The target is the bacterial ribosomal silencing factor RsfS.

Target sequence: MARTIANVLEDKKGEDILLLDIRELTDFTDYFVICSGTSDRMLKALADEVLERVRTMHGMKGRVEGLPQDGWLLIDYVDVVVHLFSPDRRDYYRLEELWGKGKVLLRLQ

Starting nanobody, numbered sequentially along the chain: QVQLQESGGGLVQAGGSLRLSCAASGYTSGIRLMAWYRQAPGKEREFVAAIIGERIALYADSVKGRFTISRDNAKNTVYLQMNSLKPEDTAVYYCAAVQARNGIPTWYWGQGTQVTVSS

Modelled complex:
């Protein structure tokens, strides 16, 4: 599921896509998929595409937290958490610093 | 603006327990992550634990299995339950929060609370 989400984000023109295996860091989830969008409209489009494709392919709804205008959305699939960030601000949220010791499985520019 | 207020620090014997609390006040909408950091005298501030939402927790290796982070979003409060305390856990513990609002990330820090573990 996590690689499928990363591919969906790439196909929908998401930027700086990162798939992290964090199973050694936490017991509460297995993977982070991190992606940046170019605008609030792009963040909504990315989120909507992931939600549709995962529902169609895996039958999972996901729990959404946040709004596109917040500049940080997440979609919680329990074993996979998708993080969507506004552009050029991703480093300021420091998510990669905190969980960056996880194993990088995929990085797409 | 977000203001963070820590409480629950104090002096405890090695092997003991403390529970830290950090209450967020002000405009708290958009807080996605809350965390605890600590700084011992003469050392750099180090990560202790973080939580995204109410569920996804991360711990430093040095505290894993002994400390538990939890969060009550309804009260805008994060907790750190510290068990099996060791003298090396002695530090000022800082609460941190990350607010995502209008695409502008903001990190907020509390004033810190002292934890002292004696043998």
């Amino acid at each position: 599921m996590a690689r499928t989400i990363a591919n969906v984000l790439e196909d929908k023109k998401g930027e700086d896509i990162l798939l992290l295996d964090i199973r050694e860091l936490t017991d509460f989830t297995d993977y982070f998929v991190i992606c940046s969008g170019t605008s609030d409209r792009m963040l909504k489009a990315l989120a909507d595409e992931v939600l549709e494709r995962v529902r169609t392919m895996h039958g999972m709804k996901g729990r959404v937290e946040g709004l596109p205008q917040d500049g940080w959305l997440l979609i919680d699939y329990v074993d996979v958490v998708v993080h969507l960030f506004s552009p050029d601000r991703r480093d300021y949220y420091r998510l990669e610093e905190l969980w960056g010791k996880g194993k990088v499985l995929l990085r797409l520019q | 603006q977000v203001q963070l207020q820590e409480s629950g620090g104090g002096l405890v014997q090695a092997g003991g327990s403390l529970r830290l609390s950090c209450a967020a006040s002000g405009y708290t909408s958009g807080i996605r992550l809350m965390a605890w950091y600590r700084q011992a005298p003469g050392k750099e501030r180090e990560f202790v634990a973080a939580i995204i939402g109410e569920r996804i927790a991360l711990y430093a290796d040095s505290v894993k299995g002994r400390f538990t982070i939890s969060r009550d979003n309804a009260k805008n409060t994060v907790y750190l339950q510290m068990n099996s305390l060791k003298p090396e856990d002695t530090a000022v513990y800082y609460c941190a929060a990350v607010q995502a609002r209008n695409g502008i990330p903001t990190w907020y820090w509390g004033q810190g609370t002292q934890v002292t573990v004696s043998s």

All structures and binding outcomes here are computed predictions, and none has been measured in an experiment.

Trial 1 is L58Y, and predicted binding is reduced relative to the starting design, our first baseline. Leu58, in the binder's CDR2, rests against the target's Leu25, Leu98 and Trp99. Tyrosine is longer and ends in a polar hydroxyl, which may suit this hydrophobic patch less well, but the variant has no reliable pose in which to check that.

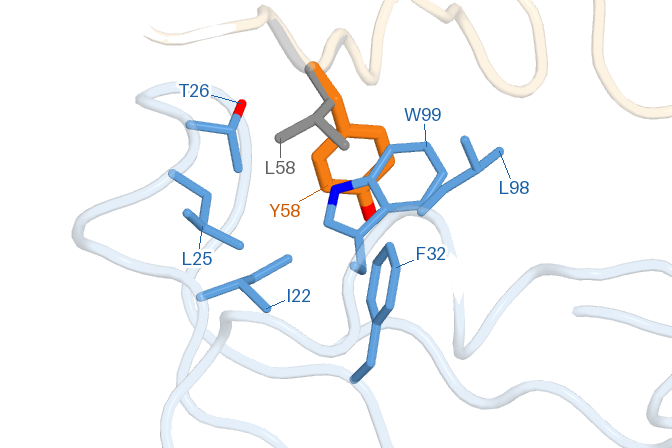
L58Y overlaid on the baseline pose near target Leu25, Leu98 and Trp99, with the old side chain gray, the new one orange and target residues blue. Only one of the repeated predictions is pictured each time, with dashes for its possible hydrogen bonds; some don't hold up in repeat predictions, and the text doesn't count them.

Trial 2, R32Y + L58W, underperforms in silico. Arg32 in CDR1 forms a salt bridge with target Asp70, lies against target Trp72 and hydrogen-bonds to its backbone. Tyrosine removes that charge, while tryptophan adds bulk at binder position 58. The complex cannot be modelled with confidence, and either substitution could be responsible.

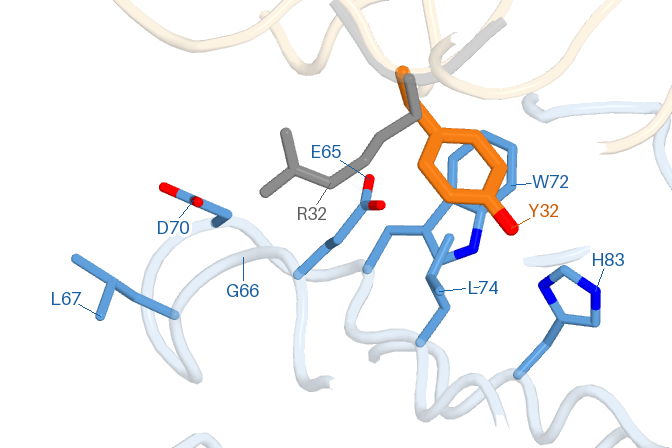
R32Y overlaid on the baseline pose, beside target Asp70 and Trp72.

Trial 3 makes R55K, which is predicted to bind more weakly. Arg55 in CDR2 pairs with target Asp76 and hydrogen-bonds to the backbone of target Phe28 and Val78. Lysine keeps the charge but yields no dependable pose. A likely reason is that its amine cannot span these partners as arginine's broad guanidinium group does.

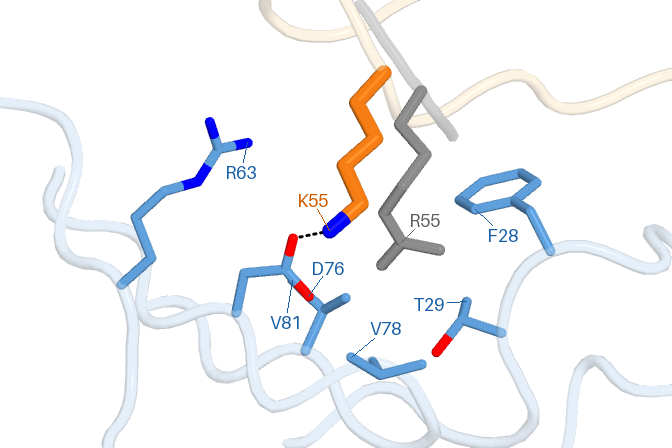
R55K with target Phe28, Asp76 and Val78.

In trial 4, V98L, predicted binding is greatly improved. Val98 in the binder's CDR3 touches target Tyr93, whereas leucine sits against target Trp72 and Leu95, a good match for an aliphatic side chain. Elsewhere, binder Glu54 gains a salt bridge to target Arg63 and a backbone hydrogen bond to target Glu65, despite nearing its negative charge, and binder Leu58 loses contact with target Trp99. The benefit may therefore come from a wider resettling of the interface. This variant becomes the baseline.

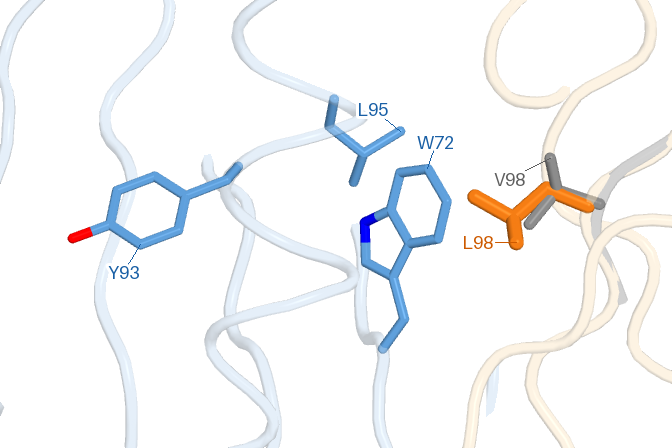
V98L among target Trp72, Tyr93 and Leu95.

Trial 5, R55Y + A57L, gives a much poorer predicted binder, whose placement on the target is uncertain. Tyrosine cannot reproduce the salt bridge from binder Arg55 to target Asp76. Nearby in CDR2, Ala57 touches target Phe28 and hydrogen-bonds through its backbone to target Thr26, a close approach that leucine might obstruct. The two effects cannot be separated here.

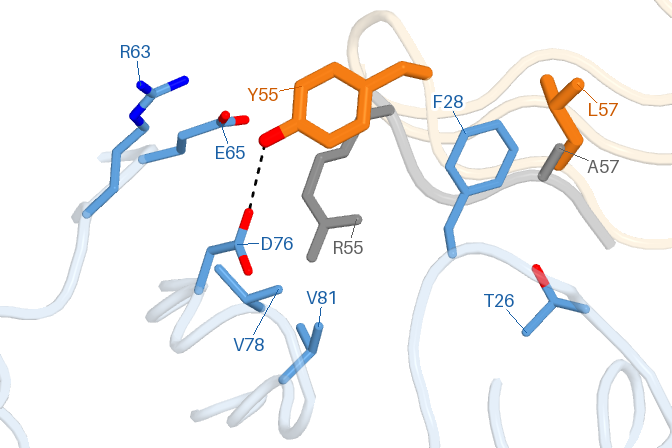
R55Y + A57L near target Thr26, Phe28 and Asp76.

Trial 6 is L58N, and predicted binding is sharply reduced. In the current baseline, binder Leu58 contacts target Leu25 and Thr26. Asparagine is similar in size but polar, and no trustworthy pose emerges. Taken with the tyrosine result, this suggests that the position needs both hydrophobic character and moderate size.

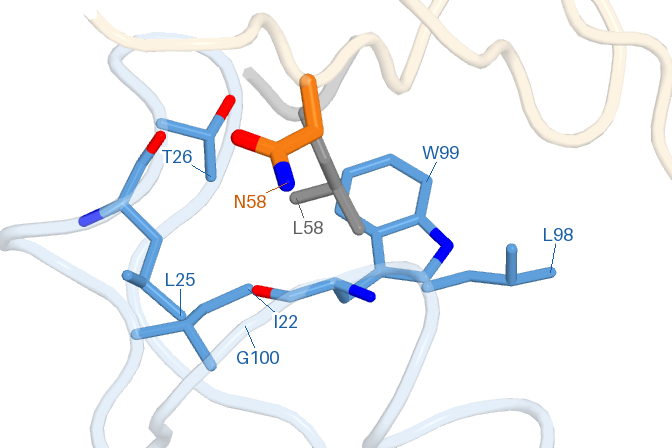
L58N with target Leu25, Thr26, Leu98 and Trp99.

Trial 7, I56V + P105I, outperforms the baseline in silico. In CDR2, Val56 keeps isoleucine's contacts with target Thr29 and Phe32 but no longer reaches Val81. In CDR3, Pro105 touches target Asp91, while Ile105 meets target Phe85, a more natural partner for a hydrocarbon side chain. Binder Leu33 also loses contact with target Leu98. The new hydrophobic pairing could explain the gain, though neither substitution is tested alone. Both are carried forward.

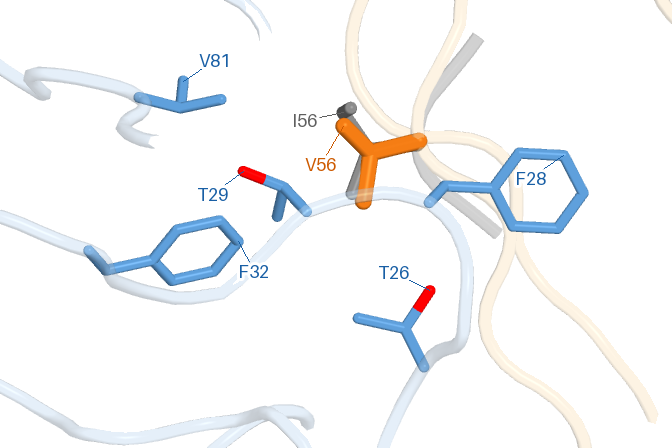
I56V beside target Thr29, Phe32 and Val81.

Trial 8 combines L98V + I104R and is predicted to bind more tightly. Ile104 in CDR3 only grazes target Asp70, Asp88 and Arg90. Arginine there forms a salt bridge with Asp88, which plausibly outweighs its proximity to the positive Arg90. Back at valine, binder position 98 still contacts target Trp72 and Leu95, so those contacts do not require leucine in this background. Binder Trp107 and Trp109 also gain contacts with target Leu95 and Arg94, respectively. Both substitutions enter the baseline.

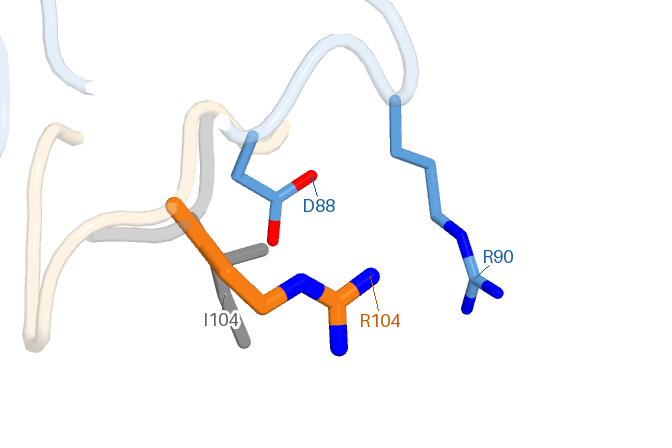
I104R with target Asp88 and Arg90.

Trial 9, E54H + V56S, underperforms in silico by a wide margin. In CDR2, His54 hydrogen-bonds to target Arg63 and Glu65 but lacks glutamate's salt bridge to Arg63. Ser56 trades valine's packing against target Thr29 and Phe32 for a hydrogen bond to Thr29. Between them, binder Arg55 loses its hydrogen bonds to the target backbone and ends up near the like-charged Arg63. New contacts from binder Ile52 to target Leu74, and between the backbones of binder Tyr59 and target Leu25, apparently do not compensate.

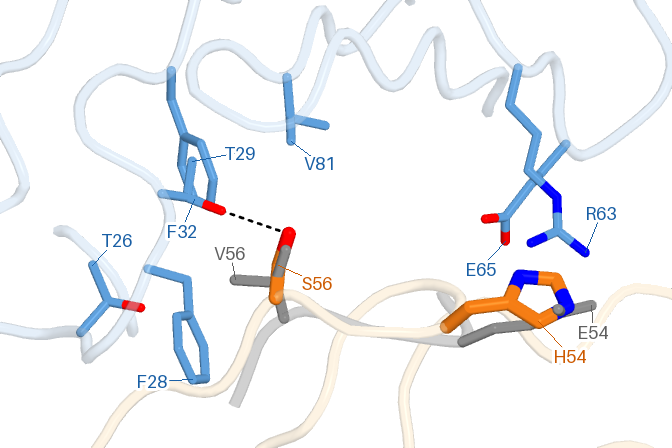
E54H + V56S near target Thr29, Phe32, Arg63 and Glu65.

Trial 10 is R32V + W107Y, a far poorer predicted binder. Valine has neither the reach nor the charge that binder Arg32 uses to engage target Asp70. Trp107 in CDR3 hydrogen-bonds to the backbone of target Asp91 and lies across Asp91, Arg94 and Leu95, a surface that tyrosine may cover less well. The variant's pose is too uncertain to show what either new residue does.

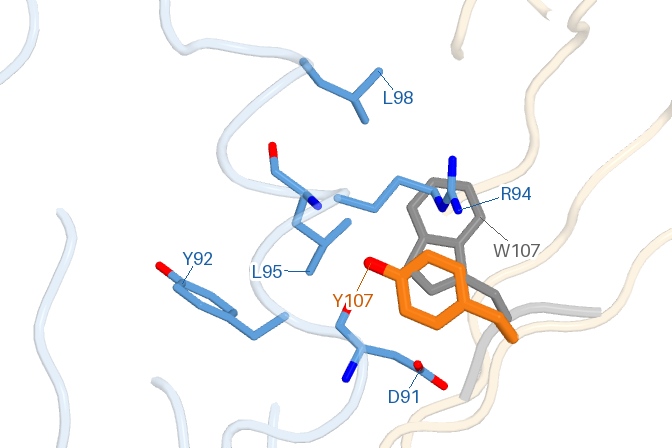
W107Y overlaid on the baseline pose, near target Asp91, Arg94 and Leu95.

With L33W + W107A in trial 11, predicted binding is greatly reduced. Leu33 in CDR1 touches target Trp72, where a second indole might be crowded. Alanine at binder position 107 removes the ring that covers target Arg94 and Leu95. Either change could be costly, and there is no convincing model of the complex to distinguish them.

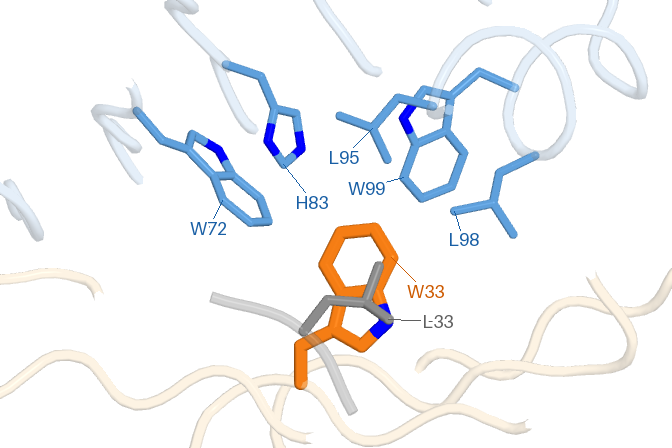
L33W among target Trp72, Leu95, Leu98 and Trp99.

Trial 12, L33R + E54R, is predicted to bind much more weakly and has no well-defined pose. Judging from the baseline, arginine at binder position 33 brings a charge into the hydrophobic area around target Trp72. At binder position 54, it would turn an attraction to target Arg63 into repulsion, even though target Glu65 is close by.

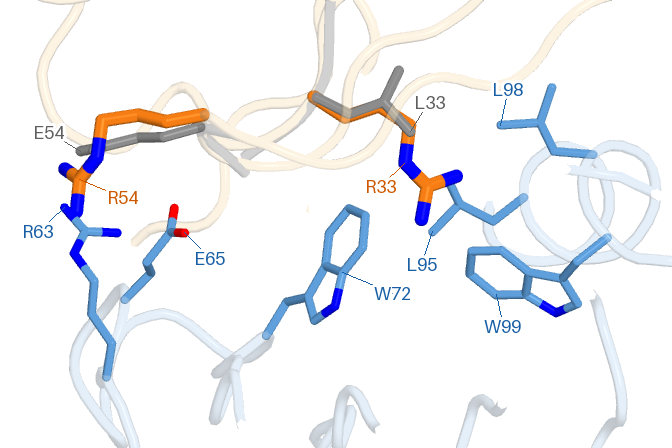
L33R + E54R overlaid on the baseline pose, with target Arg63, Glu65 and Trp72.

Trial 13 makes G53R + G103L, and the variant underperforms heavily in silico. Gly53 in CDR2 makes only glancing contact with target Glu65 and Leu74. Gly103 in CDR3 hydrogen-bonds through its backbone to target Ser86 and to the backbone of target Gln69 and Asp70. Glycine allows tight turns and close approaches, so a large side chain could disturb either loop, although the pose is too doubtful to confirm this.

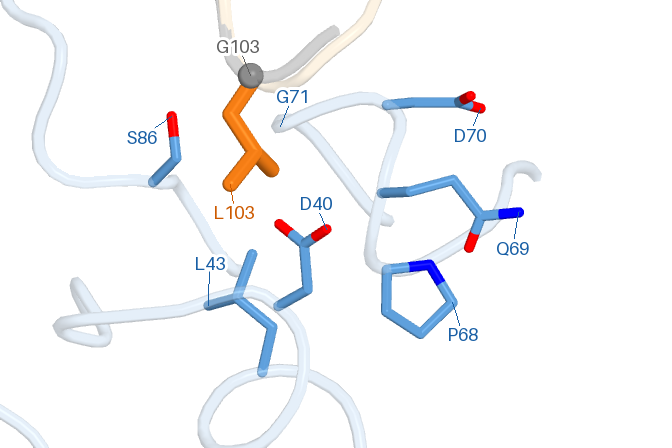
G103L overlaid on the baseline pose, beside target Gln69, Asp70 and Ser86.

In trial 14, R32F + I52V, predicted binding is again strongly reduced. Binder Phe32 finds hydrophobic partners in target Trp72, Phe85 and Leu95, but gives up arginine's salt bridge to Asp70 and hydrogen bond to the Trp72 backbone. In CDR2, Ile52 nestles against target Phe32, Trp72 and Trp99, while the shorter valine merely brushes target Leu74 and His83. Binder Arg55, Val98 and Ala100 lose some packing too. Both the polar and the hydrophobic losses may contribute.

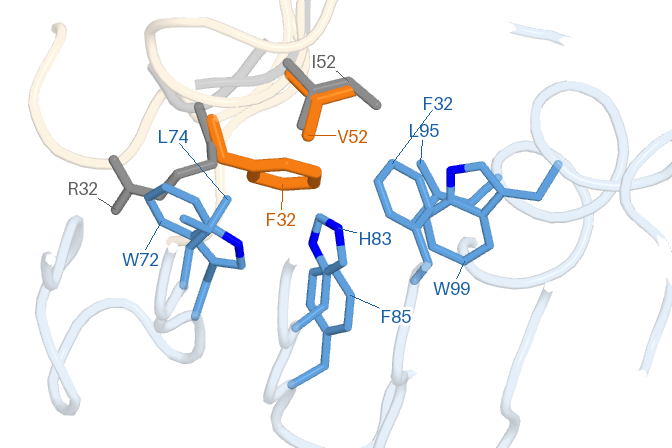
R32F + I52V among target Phe32, Trp72, Phe85 and Trp99.

Trial 15, R32K + W107Y, is a poorer predicted binder than the baseline. Binder Lys32 preserves the salt bridge to target Asp70 but not the hydrogen bond to the Trp72 backbone. Binder Tyr107 still touches target Arg94 and Leu95 but lets go of Asp91, and binder Gly103 loses its bond to target Ser86. The setback is smaller than in trial 10, which differs only in having valine at position 32, so a long, positive side chain seems to help there.

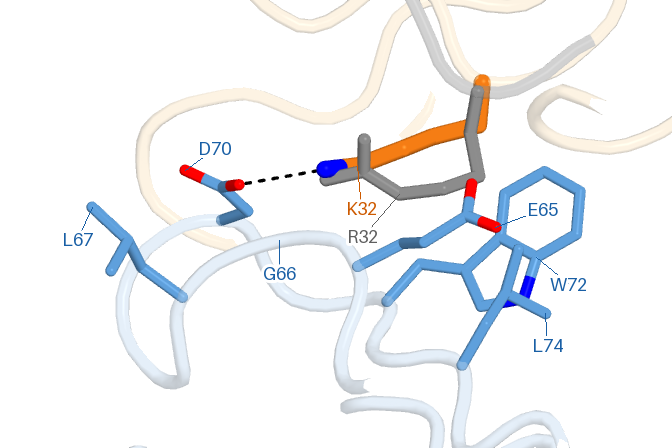
R32K with target Asp70, Trp72 and Leu74.

Trial 16 tests R32W alone, and it is predicted to bind far more weakly. No reliable pose is found. Since nothing else changes, the loss belongs to binder position 32, where a large aromatic surface appears unable to replace arginine's polar bonds to target Asp70 and the Trp72 backbone.

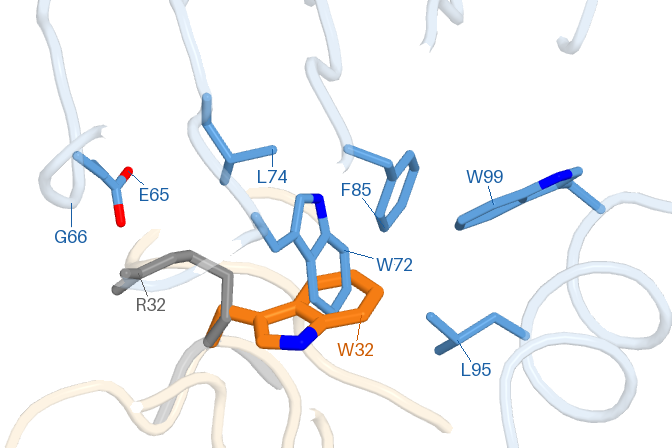
R32W overlaid on the baseline pose, near target Trp72, Leu74 and Phe85.

Trial 17 is A57L + G103R, and predicted binding is greatly reduced. Both substitutions enlarge small binder residues whose backbones bond to the target, Ala57 to Thr26 and Gly103 to Gln69, Asp70 and Ser86. Crowding is a reasonable guess and fits trials 5 and 13, but the pose is unresolved and neither position is changed on its own.

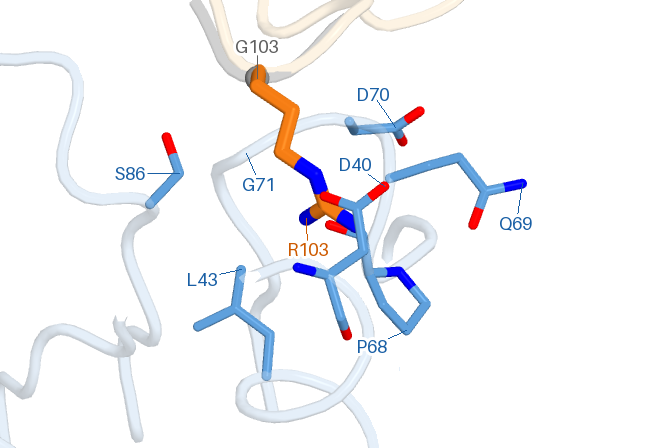
G103R overlaid on the baseline pose, with target Gln69, Asp70 and Ser86.

The best design overall is the one from trial 8, which has a confidently modelled interface and far outperforms the starting nanobody in silico. It carries I56V + I104R + P105I, with position 98 back at its original valine.

Final sequence: QVQLQESGGGLVQAGGSLRLSCAASGYTSGIRLMAWYRQAPGKEREFVAAIIGERVALYADSVKGRFTISRDNAKNTVYLQMNSLKPEDTAVYYCAAVQARNGRITWYWGQGTQVTVSS

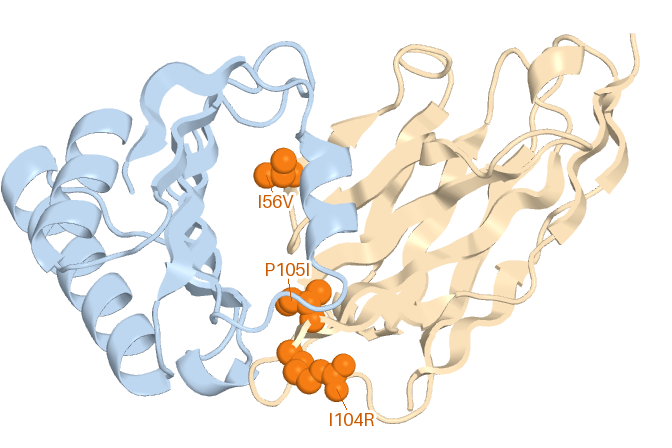
The whole final complex, with the target pale blue, the binder pale orange and the side chains of I56V + I104R + P105I as orange spheres.

Against RsfS, the predictions favor a hydrophobic center surrounded by matched charges. The clearest preferences are for arginine at binder position 32, facing target Asp70, and at 55, facing target Asp76. Each combines a salt bridge with hydrogen bonding to the target backbone, and even the lysine variants underperform. Binder Glu54 opposite target Arg63 and binder Arg104 opposite target Asp88 also look useful, although both positions are changed only in paired substitutions.

For packing, the models favor aliphatic side chains at binder positions 33, 52, 98 and 105 around target Trp72, with Ile105 also reaching target Phe85. They likewise favor binder Val56 against target Phe32, Leu58 against target Leu25 and Leu98, and Trp107 across target Asp91, Arg94 and Leu95. Binder Gly53, Ala57 and Gly103 are probably best left small, the latter two because their backbones bond directly to the target. The changes to avoid, as far as these predictions go, are replacing the arginines at 32 or 55, putting polar or oversized residues into the aliphatic positions, and adding bulk where the loops lie close to the target.